A nanobody against SdhE, one step at a time

The target is the FAD assembly factor SdhE from Alphaproteobacteria, a small protein that helps attach the flavin cofactor to succinate dehydrogenase. The binder is a 125-residue nanobody.

Target sequence: MNDEITNLKKIIRYRSLYSGTKETDIIYKRIIIDKLDNLNKEELLLLSSLFNEISDNVIFNFLTKKSKPSIKYQDLINKLINET

Starting nanobody: DVQLVESGGGLVQPGGSLRLSCAASGRTFSYLPMGWFRQAPGKAREFVVAIKLSGTTYDAVSLEGRFTISRDNAKNTVYLQINSLRPEDTAVYYCASGVIYPTRDGSEAFYWLYWGQGTLVTVSS

Predicted structure:
Amino acid sequence: MNDEITNLKKIIRYRSLYSGTKETDIIYKRIIIDKLDNLNKEELLLLSSLFNEISDNVIFNFLTKKSKPSIKYQDLINKLINET
Amino acid sequence: DVQLVESGGGLVQPGGSLRLSCAASGRTFSYLPMGWFRQAPGKAREFVVAIKLSGTTYDAVSLEGRFTISRDNAKNTVYLQINSLRPEDTAVYYCASGVIYPTRDGSEAFYWLYWGQGTLVTVSS
Repeated sequence: MNDEITNLKKIIRYRSLYSGTKETDIIYKRIIIDKLDNLNKEELLLLSSLFNEISDNVIFNFLTKKSKPSIKYQDLINKLINET
Repeated sequence: DVQLVESGGGLVQPGGSLRLSCAASGRTFSYLPMGWFRQAPGKAREFVVAIKLSGTTYDAVSLEGRFTISRDNAKNTVYLQINSLRPEDTAVYYCASGVIYPTRDGSEAFYWLYWGQGTLVTVSS
């Protein structure tokens, strides 16, 4: 069992469940939480960086295709959106 | 994975200065916070200073601002500048990296995942 990956998933899951708005919580569950087990360690680290650097409303716009993420997050966001 | 290699340790006199370097390998350096810890003989490892990607720094209050962290993303390197060295600063200094997450009280916490092997700083008595 890789405790590092397990802990990263716990951190991300906790952050995703309590975003502060109902609309964001729904999108975070469908797009992020339900797909955590499909992400490798590098992707989990990058997702943690996304949550720490970018506000929830901006992330929501990325996930609903209302705005374009920066290059460093594009592949991660595309993977999350396209695996629905 | 990230590998961290510290360098720059050595013997210095009290009142002197020393600059430690931490070279990071791996593609995730530009995404992760970096920090420095130290461990004196017979003591627990203690937090010294950390820096976020944004450039925001966090330092241990007890160290009186004598320890400054900086990062050079072009070289994948983080630095620790130690000024006004004292014999109690003698320790093995470790570079670390990990993730930051918000806590419920609105502050931030670190989960340190990656550690270097350490570099010894000795301040003569």

The site lies on the target's helices. It combines nonpolar residues such as Leu8, Ile11, Leu45 and Leu46 with polar and charged ones, including Asn7, Lys41, Glu42, Ser49 and Asn52. The nanobody approaches mainly through two of its three binding loops, CDR1 and CDR3. Residues are numbered sequentially along each chain, without an antibody numbering scheme.

Every structure here, and the effect of every substitution, comes from computation rather than measurement. Each step modifies the incumbent, the best design so far, and is compared with it.

Step 1. Q: In the binder's CDR3, Ile100 rests against the target's Asn52, and Leu113 against its Glu4 and Leu8. Is the Ile100Leu/Leu113Phe variant predicted to retain, exceed or fall short of the incumbent's binding? A: It falls short, and the starting design stays. The variant cannot be placed reliably on the target. Both substitutions keep a nonpolar side chain, so shape or bulk may be the trouble, but neither can be singled out.

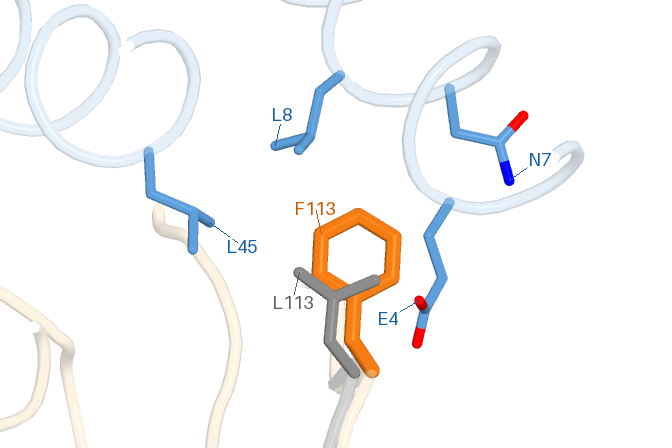
Leu113Phe near the target's Glu4, Asn7, Leu8 and Leu45, with the old side chain in gray, the new one in orange and target residues in blue. These views use one predicted model apiece and draw its polar contacts as dashes; only those that persist from model to model count as bonds in the text.

Step 2. Q: The binder's Ser30, in CDR1, only grazes the target's Lys72. How does predicted affinity change with Ser30Gln? A: It falls, and the substitution is dropped. No dependable binding arrangement emerges. So faint an original contact does little to explain this, though a small residue may suit the loop better.

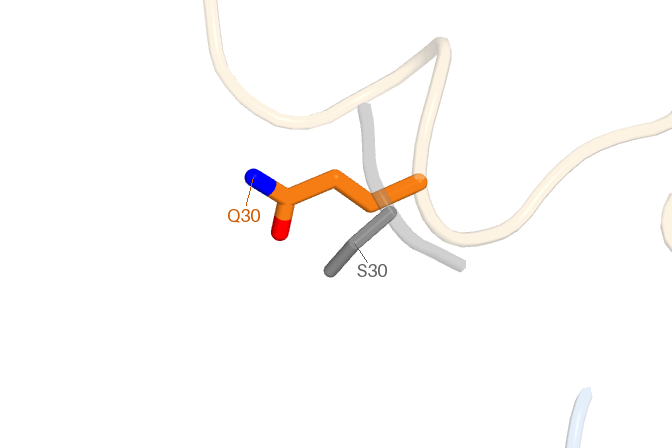
Ser30Gln, with no target residue close enough to be drawn.

Step 3. Q: Besides Ser30 near the target's Lys72, consider the binder's Tyr111 in CDR3, which hydrogen-bonds to the target's Asn7 and lies against both Asn7 and Ile11. Is Ser30Asp/Tyr111Phe expected to gain or lose affinity? A: It loses affinity and is set aside. The modelled complex becomes uncertain. Aspartate could in principle pair with a lysine, while phenylalanine lacks tyrosine's hydrogen-bonding hydroxyl, but this step cannot separate their effects.

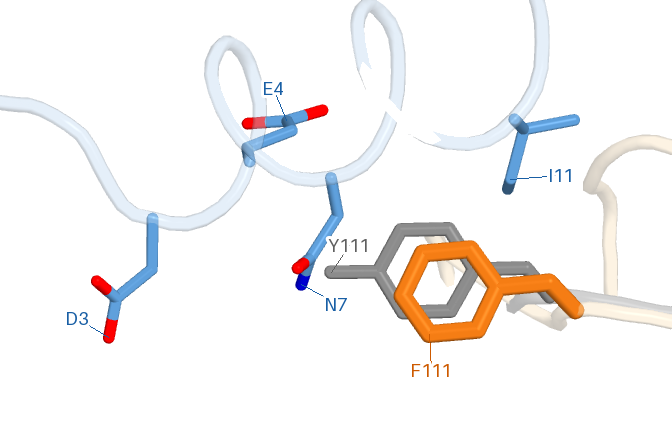
Tyr111Phe beside the target's Asp3, Glu4, Asn7 and Ile11.

Step 4. Q: The binder's Arg27, in CDR1, forms a salt bridge with the target's Glu42. Will Arg27Tyr let the modelled binder engage the target more strongly? A: No, less strongly, so arginine stays. The prediction no longer settles on a position for the nanobody. A neutral tyrosine cannot replace the attraction between opposite charges, which probably accounts for the loss.

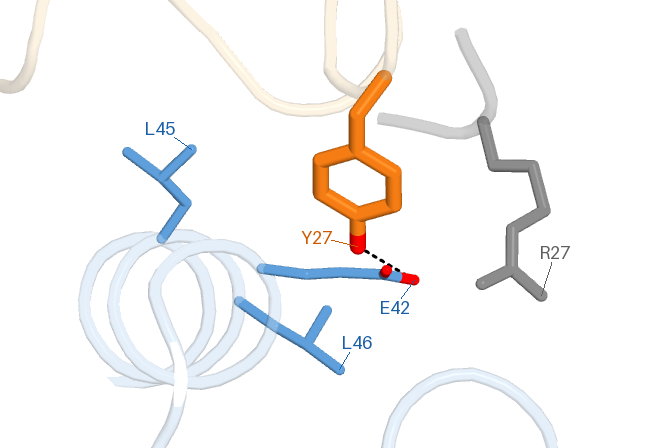
Arg27Tyr near the target's Glu42, Leu45 and Leu46.

Step 5. Q: The binder's Tyr31, also in CDR1, leans on the target's Leu46, Ser49 and Lys72, with a backbone hydrogen bond to Ser49. Is Tyr31Ile predicted to make the binder stickier? A: No, likely unchanged, and the incumbent stands. Isoleucine touches the same residues. The bond to Ser49 disappears, while the binder's Arg104 gains a backbone hydrogen bond to the target's Tyr14. Nonpolar bulk seems sufficient here, even without a ring.

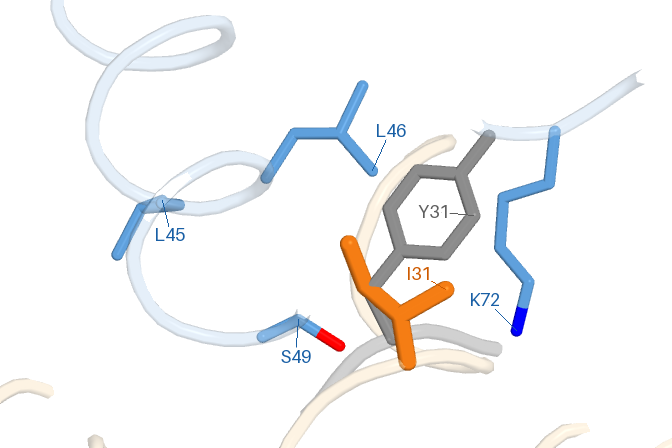
Tyr31Ile among the target's Leu45, Leu46, Ser49 and Lys72.

Step 6. Q: The binder's Tyr111 covers the target's Ile11 and hydrogen-bonds to its Asn7. Is Tyr111Leu predicted to be a stronger or weaker binder than the incumbent? A: Weaker, so tyrosine remains. The variant has no trustworthy placement. Leucine is greasy enough for Ile11, but its side chain offers nothing to the amide of Asn7, a plausible cause of the decline.

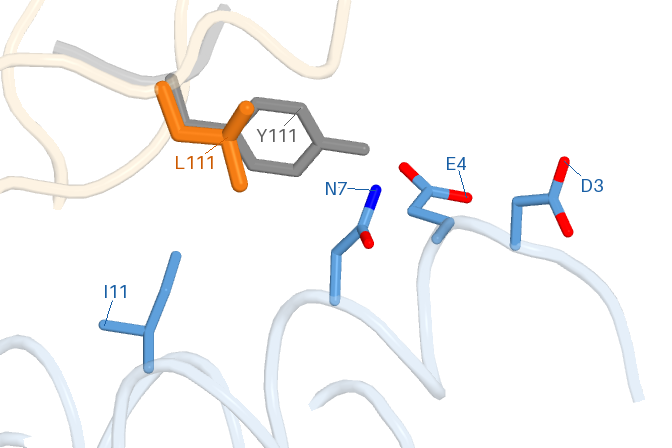
Tyr111Leu with the target's Asp3, Glu4, Asn7 and Ile11.

Step 7. Q: The binder's Arg104, in CDR3, just brushes the target's Tyr14. Does Arg104Leu retain, exceed or fall short of the incumbent's predicted binding? A: It falls short and is discarded. Where the nanobody sits becomes unclear, a result that arginine's marginal contact does not explain.

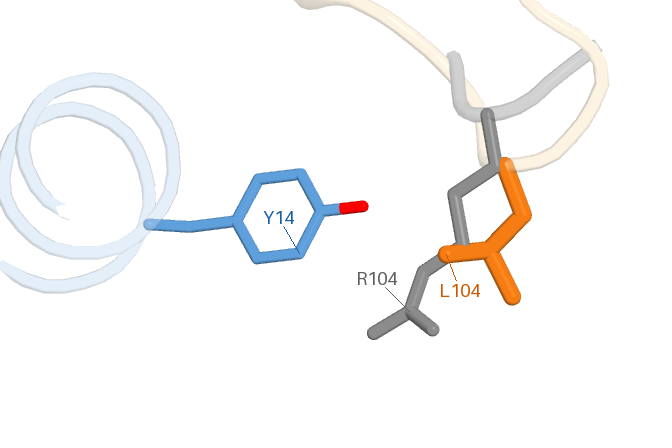
Arg104Leu next to the target's Tyr14.

Step 8. Q: The binder's Tyr101, in CDR3, meets the target's Ile11, as does Tyr111, the partner of the target's Asn7. What happens to predicted affinity with Tyr101Ile/Tyr111Trp? A: It falls, and both tyrosines stay. No convincing complex is obtained. One ring becomes a branched chain and the other grows larger, and either change could spoil the fit around Ile11.

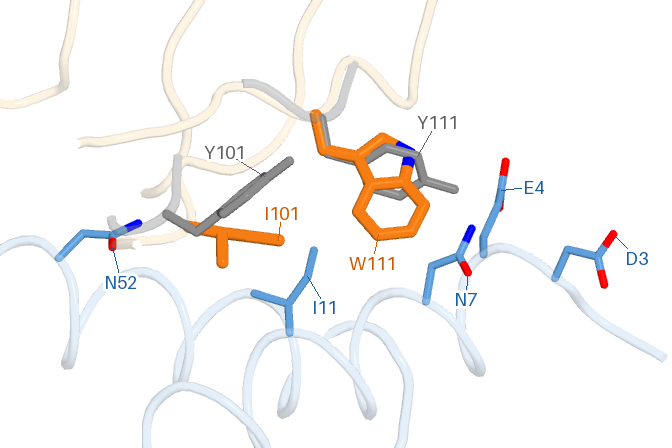
Tyr101Ile/Tyr111Trp laid onto the earlier design's pose, with the target's Asp3, Glu4, Asn7, Ile11 and Asn52.

Step 9. Q: The binder's Arg104 still makes only glancing contact with the target's Tyr14. Does Arg104Phe gain or lose computed affinity? A: Neither; affinity is about conserved, and the incumbent is unchanged. Phe104 makes a backbone hydrogen bond to Tyr14. The positive charge therefore appears dispensable, and leucine's poorer result may reflect its shape.

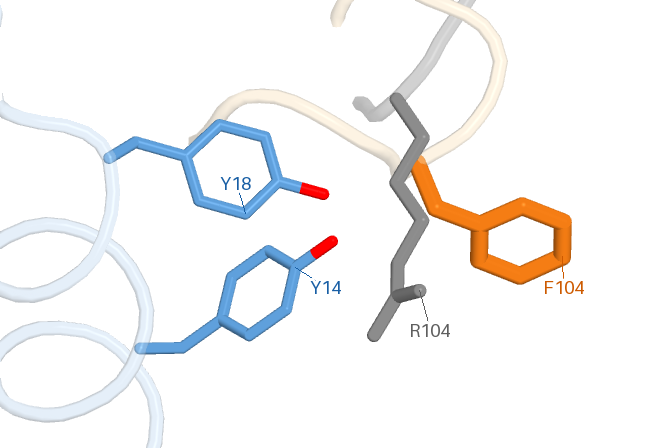
Arg104Phe near the target's Tyr14 and Tyr18.

Step 10. Q: The binder's Ile100 lies against the target's Asn52. Is Ile100Val expected to let the binder engage more strongly? A: Yes, more strongly, and this variant becomes the incumbent. Val100 keeps the contact with Asn52, so no new partner explains the gain. Valine retains isoleucine's branching next to the backbone with one carbon fewer, which may let the loop sit more comfortably.

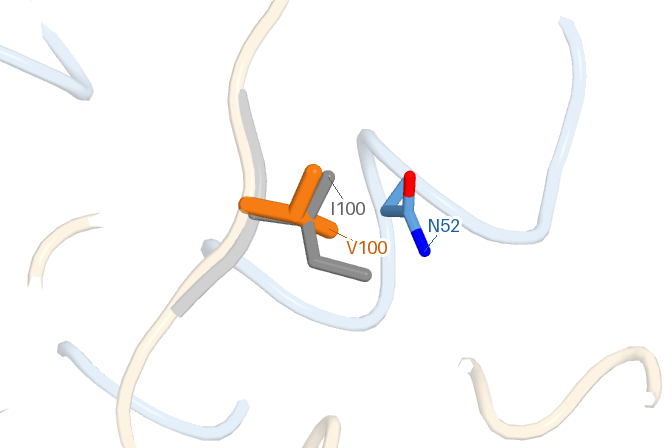
Ile100Val beside the target's Asn52.

Step 11. Q: In the incumbent's CDR3, Tyr101 touches the target's Ile11 and Tyr114 its Leu45. Is Tyr101Thr/Tyr114Gly predicted to make the binder stickier? A: No, likely far less sticky, and the pair is rejected. The binding mode becomes unreliable. Removing both rings presumably uncovers nonpolar target surface, and glycine may also loosen the loop, but the share due to each substitution is unknown.

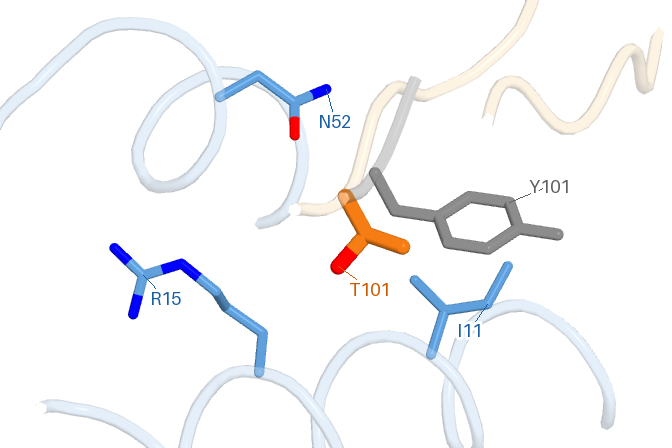
Tyr101Thr near the target's Ile11, Arg15 and Asn52.

Step 12. Q: The binder's Met34 in CDR1 and Thr56 in CDR2 have no consistent contact with the target. Is Met34Thr/Thr56Ile a stronger or weaker binder in the prediction? A: Neither, about on par, so the incumbent stays. The new residues also remain off the interface. The binder's Tyr31 loses its backbone hydrogen bond to the target's Ser49 at no evident cost, echoing step 5.

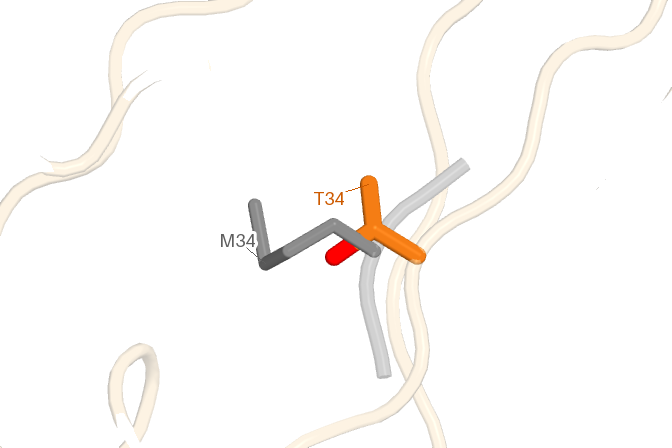
Met34Thr, with no target residue near enough to show.

Step 13. Q: The binder's Tyr101 sits against the target's Ile11. Is Tyr101Phe predicted to retain, exceed or fall short of the incumbent's binding? A: It falls far short, and tyrosine is kept. Although only a hydroxyl is removed, the nanobody can no longer be positioned with confidence. The contact with Ile11 does not explain this, since no hydrogen bond from Tyr101 to the target is seen. The whole tyrosine, polar tip included, seems to matter.

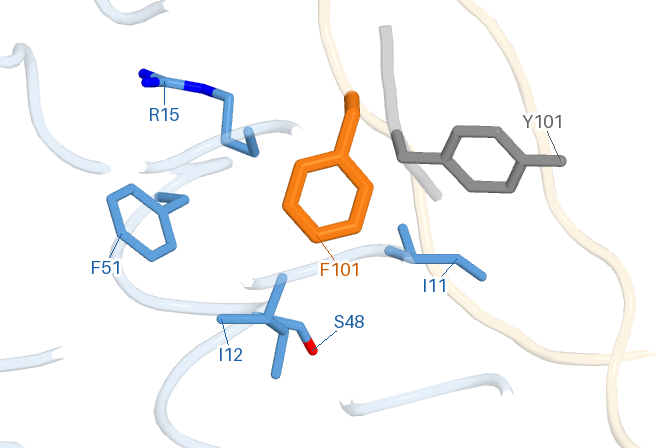
Tyr101Phe among the target's Ile11, Ile12, Arg15, Ser48 and Phe51.

Step 14. Q: The binder's Tyr111 still contacts the target's Asn7 and Ile11, hydrogen-bonding to the former. How does predicted affinity respond to Tyr111Phe alone? A: It falls steeply, and the incumbent holds. No well-defined complex results. This step isolates the hydroxyl, suggesting that its bond to Asn7 is an anchor. That reading also fits leucine, which cannot make the bond, and tryptophan, whose hydrogen-bond donor lies elsewhere on its ring.

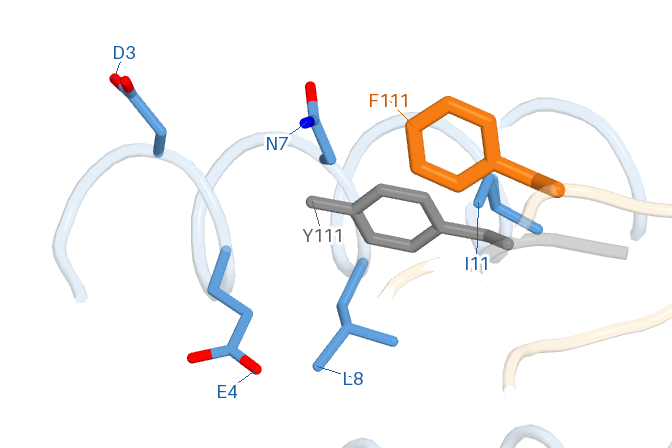
Tyr111Phe near the target's Asp3, Glu4, Asn7, Leu8 and Ile11.

Step 15. Q: The binder's Pro33, in CDR1, has no regular target partner, while Arg104 now rests against the target's Tyr14. Is Pro33Ala/Arg104Pro expected to gain or lose affinity? A: It gains affinity, and both substitutions enter the incumbent. Ala33 stays clear of the target, and Pro104 keeps the contact with Tyr14. Elsewhere, the binder's Thr28 gains contact with the target's Glu42 and Leu45, and its Leu53 with Glu53. In exchange, the binder's Tyr31 loses its backbone bond to Ser49, Val100 its side-by-side packing with Asn52, and Leu113 its contact with Leu8. Proline restricts the backbone, so removing one from CDR1 and adding one to CDR3 may reseat both loops. Neither substitution can take the credit alone.

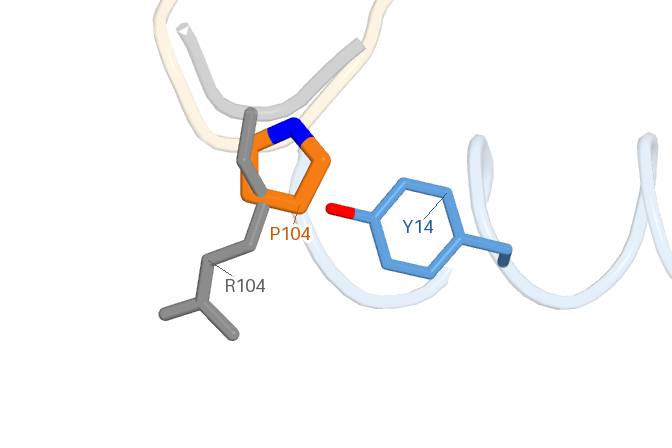
Arg104Pro beside the target's Tyr14.

Step 16. Q: The binder's Leu32, in CDR1, touches the target's Leu45, and Val100 now has a backbone hydrogen bond to its Asn52. Will Leu32Trp/Val100Ser let the modelled binder engage more strongly? A: No, much less strongly, and neither is kept. The variant finds no credible seat on the target. Tryptophan may crowd the helix, or serine may support the loop less well than valine; the two effects cannot be told apart.

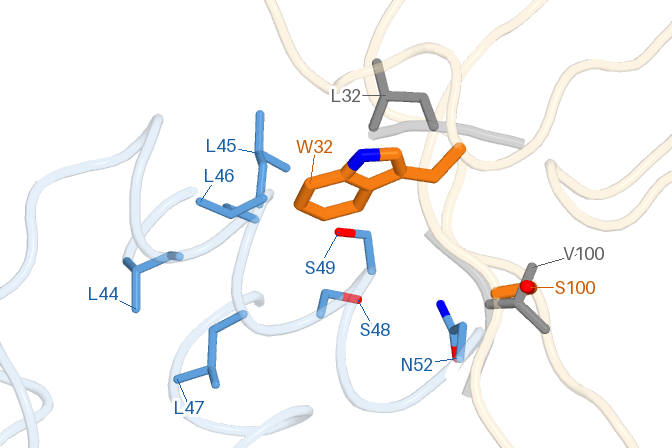
Leu32Trp/Val100Ser laid onto the earlier design's pose, with target residues including Leu45, Ser48, Ser49 and Asn52.

Step 17. Q: Neither the binder's Met34 nor its CDR2 residue Tyr58 keeps in contact with the target. Is Met34Thr/Tyr58Asp predicted to make the binder stickier? A: Yes, likely stickier, and the pair is carried forward. Both new residues remain away from the target, but the binder's Leu53 gains contact with the target's Ser49, while its Ser30 loses a backbone hydrogen bond to Lys72. The benefit is presumably indirect, perhaps through loop positioning. Step 12 tested Met34Thr with a different partner and background, so it does not settle which substitution helps.

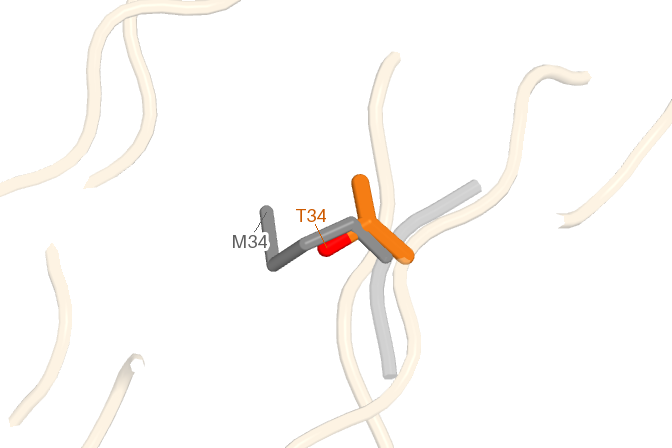
Met34Thr, with no target residue within drawing range.

Step 18. Q: The binder's Arg27 lies along the target's Glu42 and forms a salt bridge with it, while Leu53 in CDR2 touches the target's Ser49 and Glu53. Is Arg27Asp/Leu53Asn predicted to be stronger or weaker? A: Weaker, so the incumbent stays. Asp27 has no lasting target contact, whereas Asn53 hydrogen-bonds to Ser49 and still touches Glu53. Putting a negative charge near Glu42 is the likelier cause, in keeping with step 4, although Leu53Asn is not tested alone.

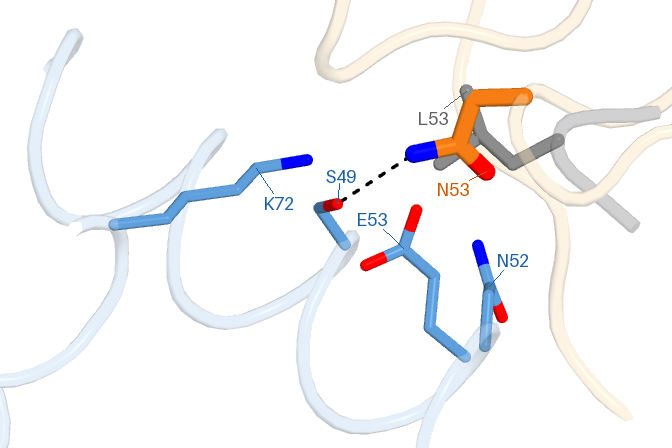
Leu53Asn near the target's Ser49, Asn52, Glu53 and Lys72.

Step 19. Q: The binder's Thr103, in CDR3, scarcely reaches the target's Tyr14. Does Thr103Leu retain, exceed or fall short of the incumbent's predicted binding? A: It retains it, and is not adopted. Leu103 is just as peripheral, so its extra nonpolar surface probably goes unused. The binder's Val100 loses its backbone hydrogen bond to the target's Asn52 without a clear penalty.

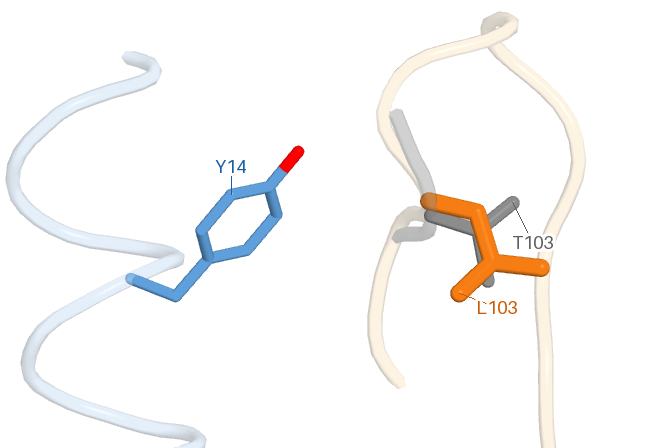
Thr103Leu near the target's Tyr14.

The best design overall is the one from step 17, carrying Pro33Ala/Met34Thr/Tyr58Asp/Ile100Val/Arg104Pro. It is predicted to bind far better than the starting nanobody, with moderate confidence in the modelled interface.

Final nanobody: DVQLVESGGGLVQPGGSLRLSCAASGRTFSYLATGWFRQAPGKAREFVVAIKLSGTTDDAVSLEGRFTISRDNAKNTVYLQINSLRPEDTAVYYCASGVVYPTPDGSEAFYWLYWGQGTLVTVSS

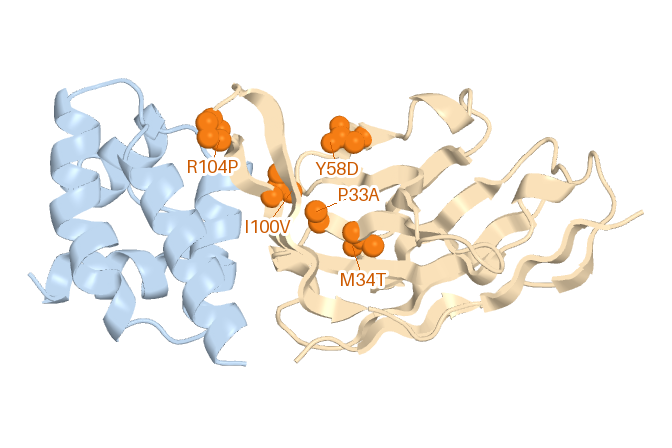
The whole final complex, with the target in pale blue, the binder in pale orange and the side chains that differ from the start as orange spheres.

For this target, the predictions favor a binder that covers the nonpolar helical surface and supplies matching polar partners around it. The clearest preferences are in CDR3: Tyr111, which hydrogen-bonds to the target's Asn7 while covering Leu8 and Ile11, and Tyr101, which also meets Ile11. In CDR1, they favor a positive side chain at 27, opposite the target's Glu42. Binder position 31 accepts tyrosine or isoleucine against the target's Leu46, and at 100 valine does better than isoleucine beside Asn52.

Other contacts complete the final model, though their contributions are not isolated. The binder's Asp1 and Tyr114 engage the target's Lys41, Thr28 meets Glu42 and Leu45, and Leu53 meets Ser49 and Glu53. The binder's Val99 lies against Leu8 and Ser48, Pro102 against Arg15, Pro104 against Tyr14, and Leu113 against Glu4.

The predictions argue against replacing tyrosine at binder positions 101 or 111, even with phenylalanine, against giving up the positive charge at 27, and against glutamine at 30 or leucine at 104. They favor keeping those anchors while exploring modest trims and changes that may reposition the loops, including at residues that do not touch the target.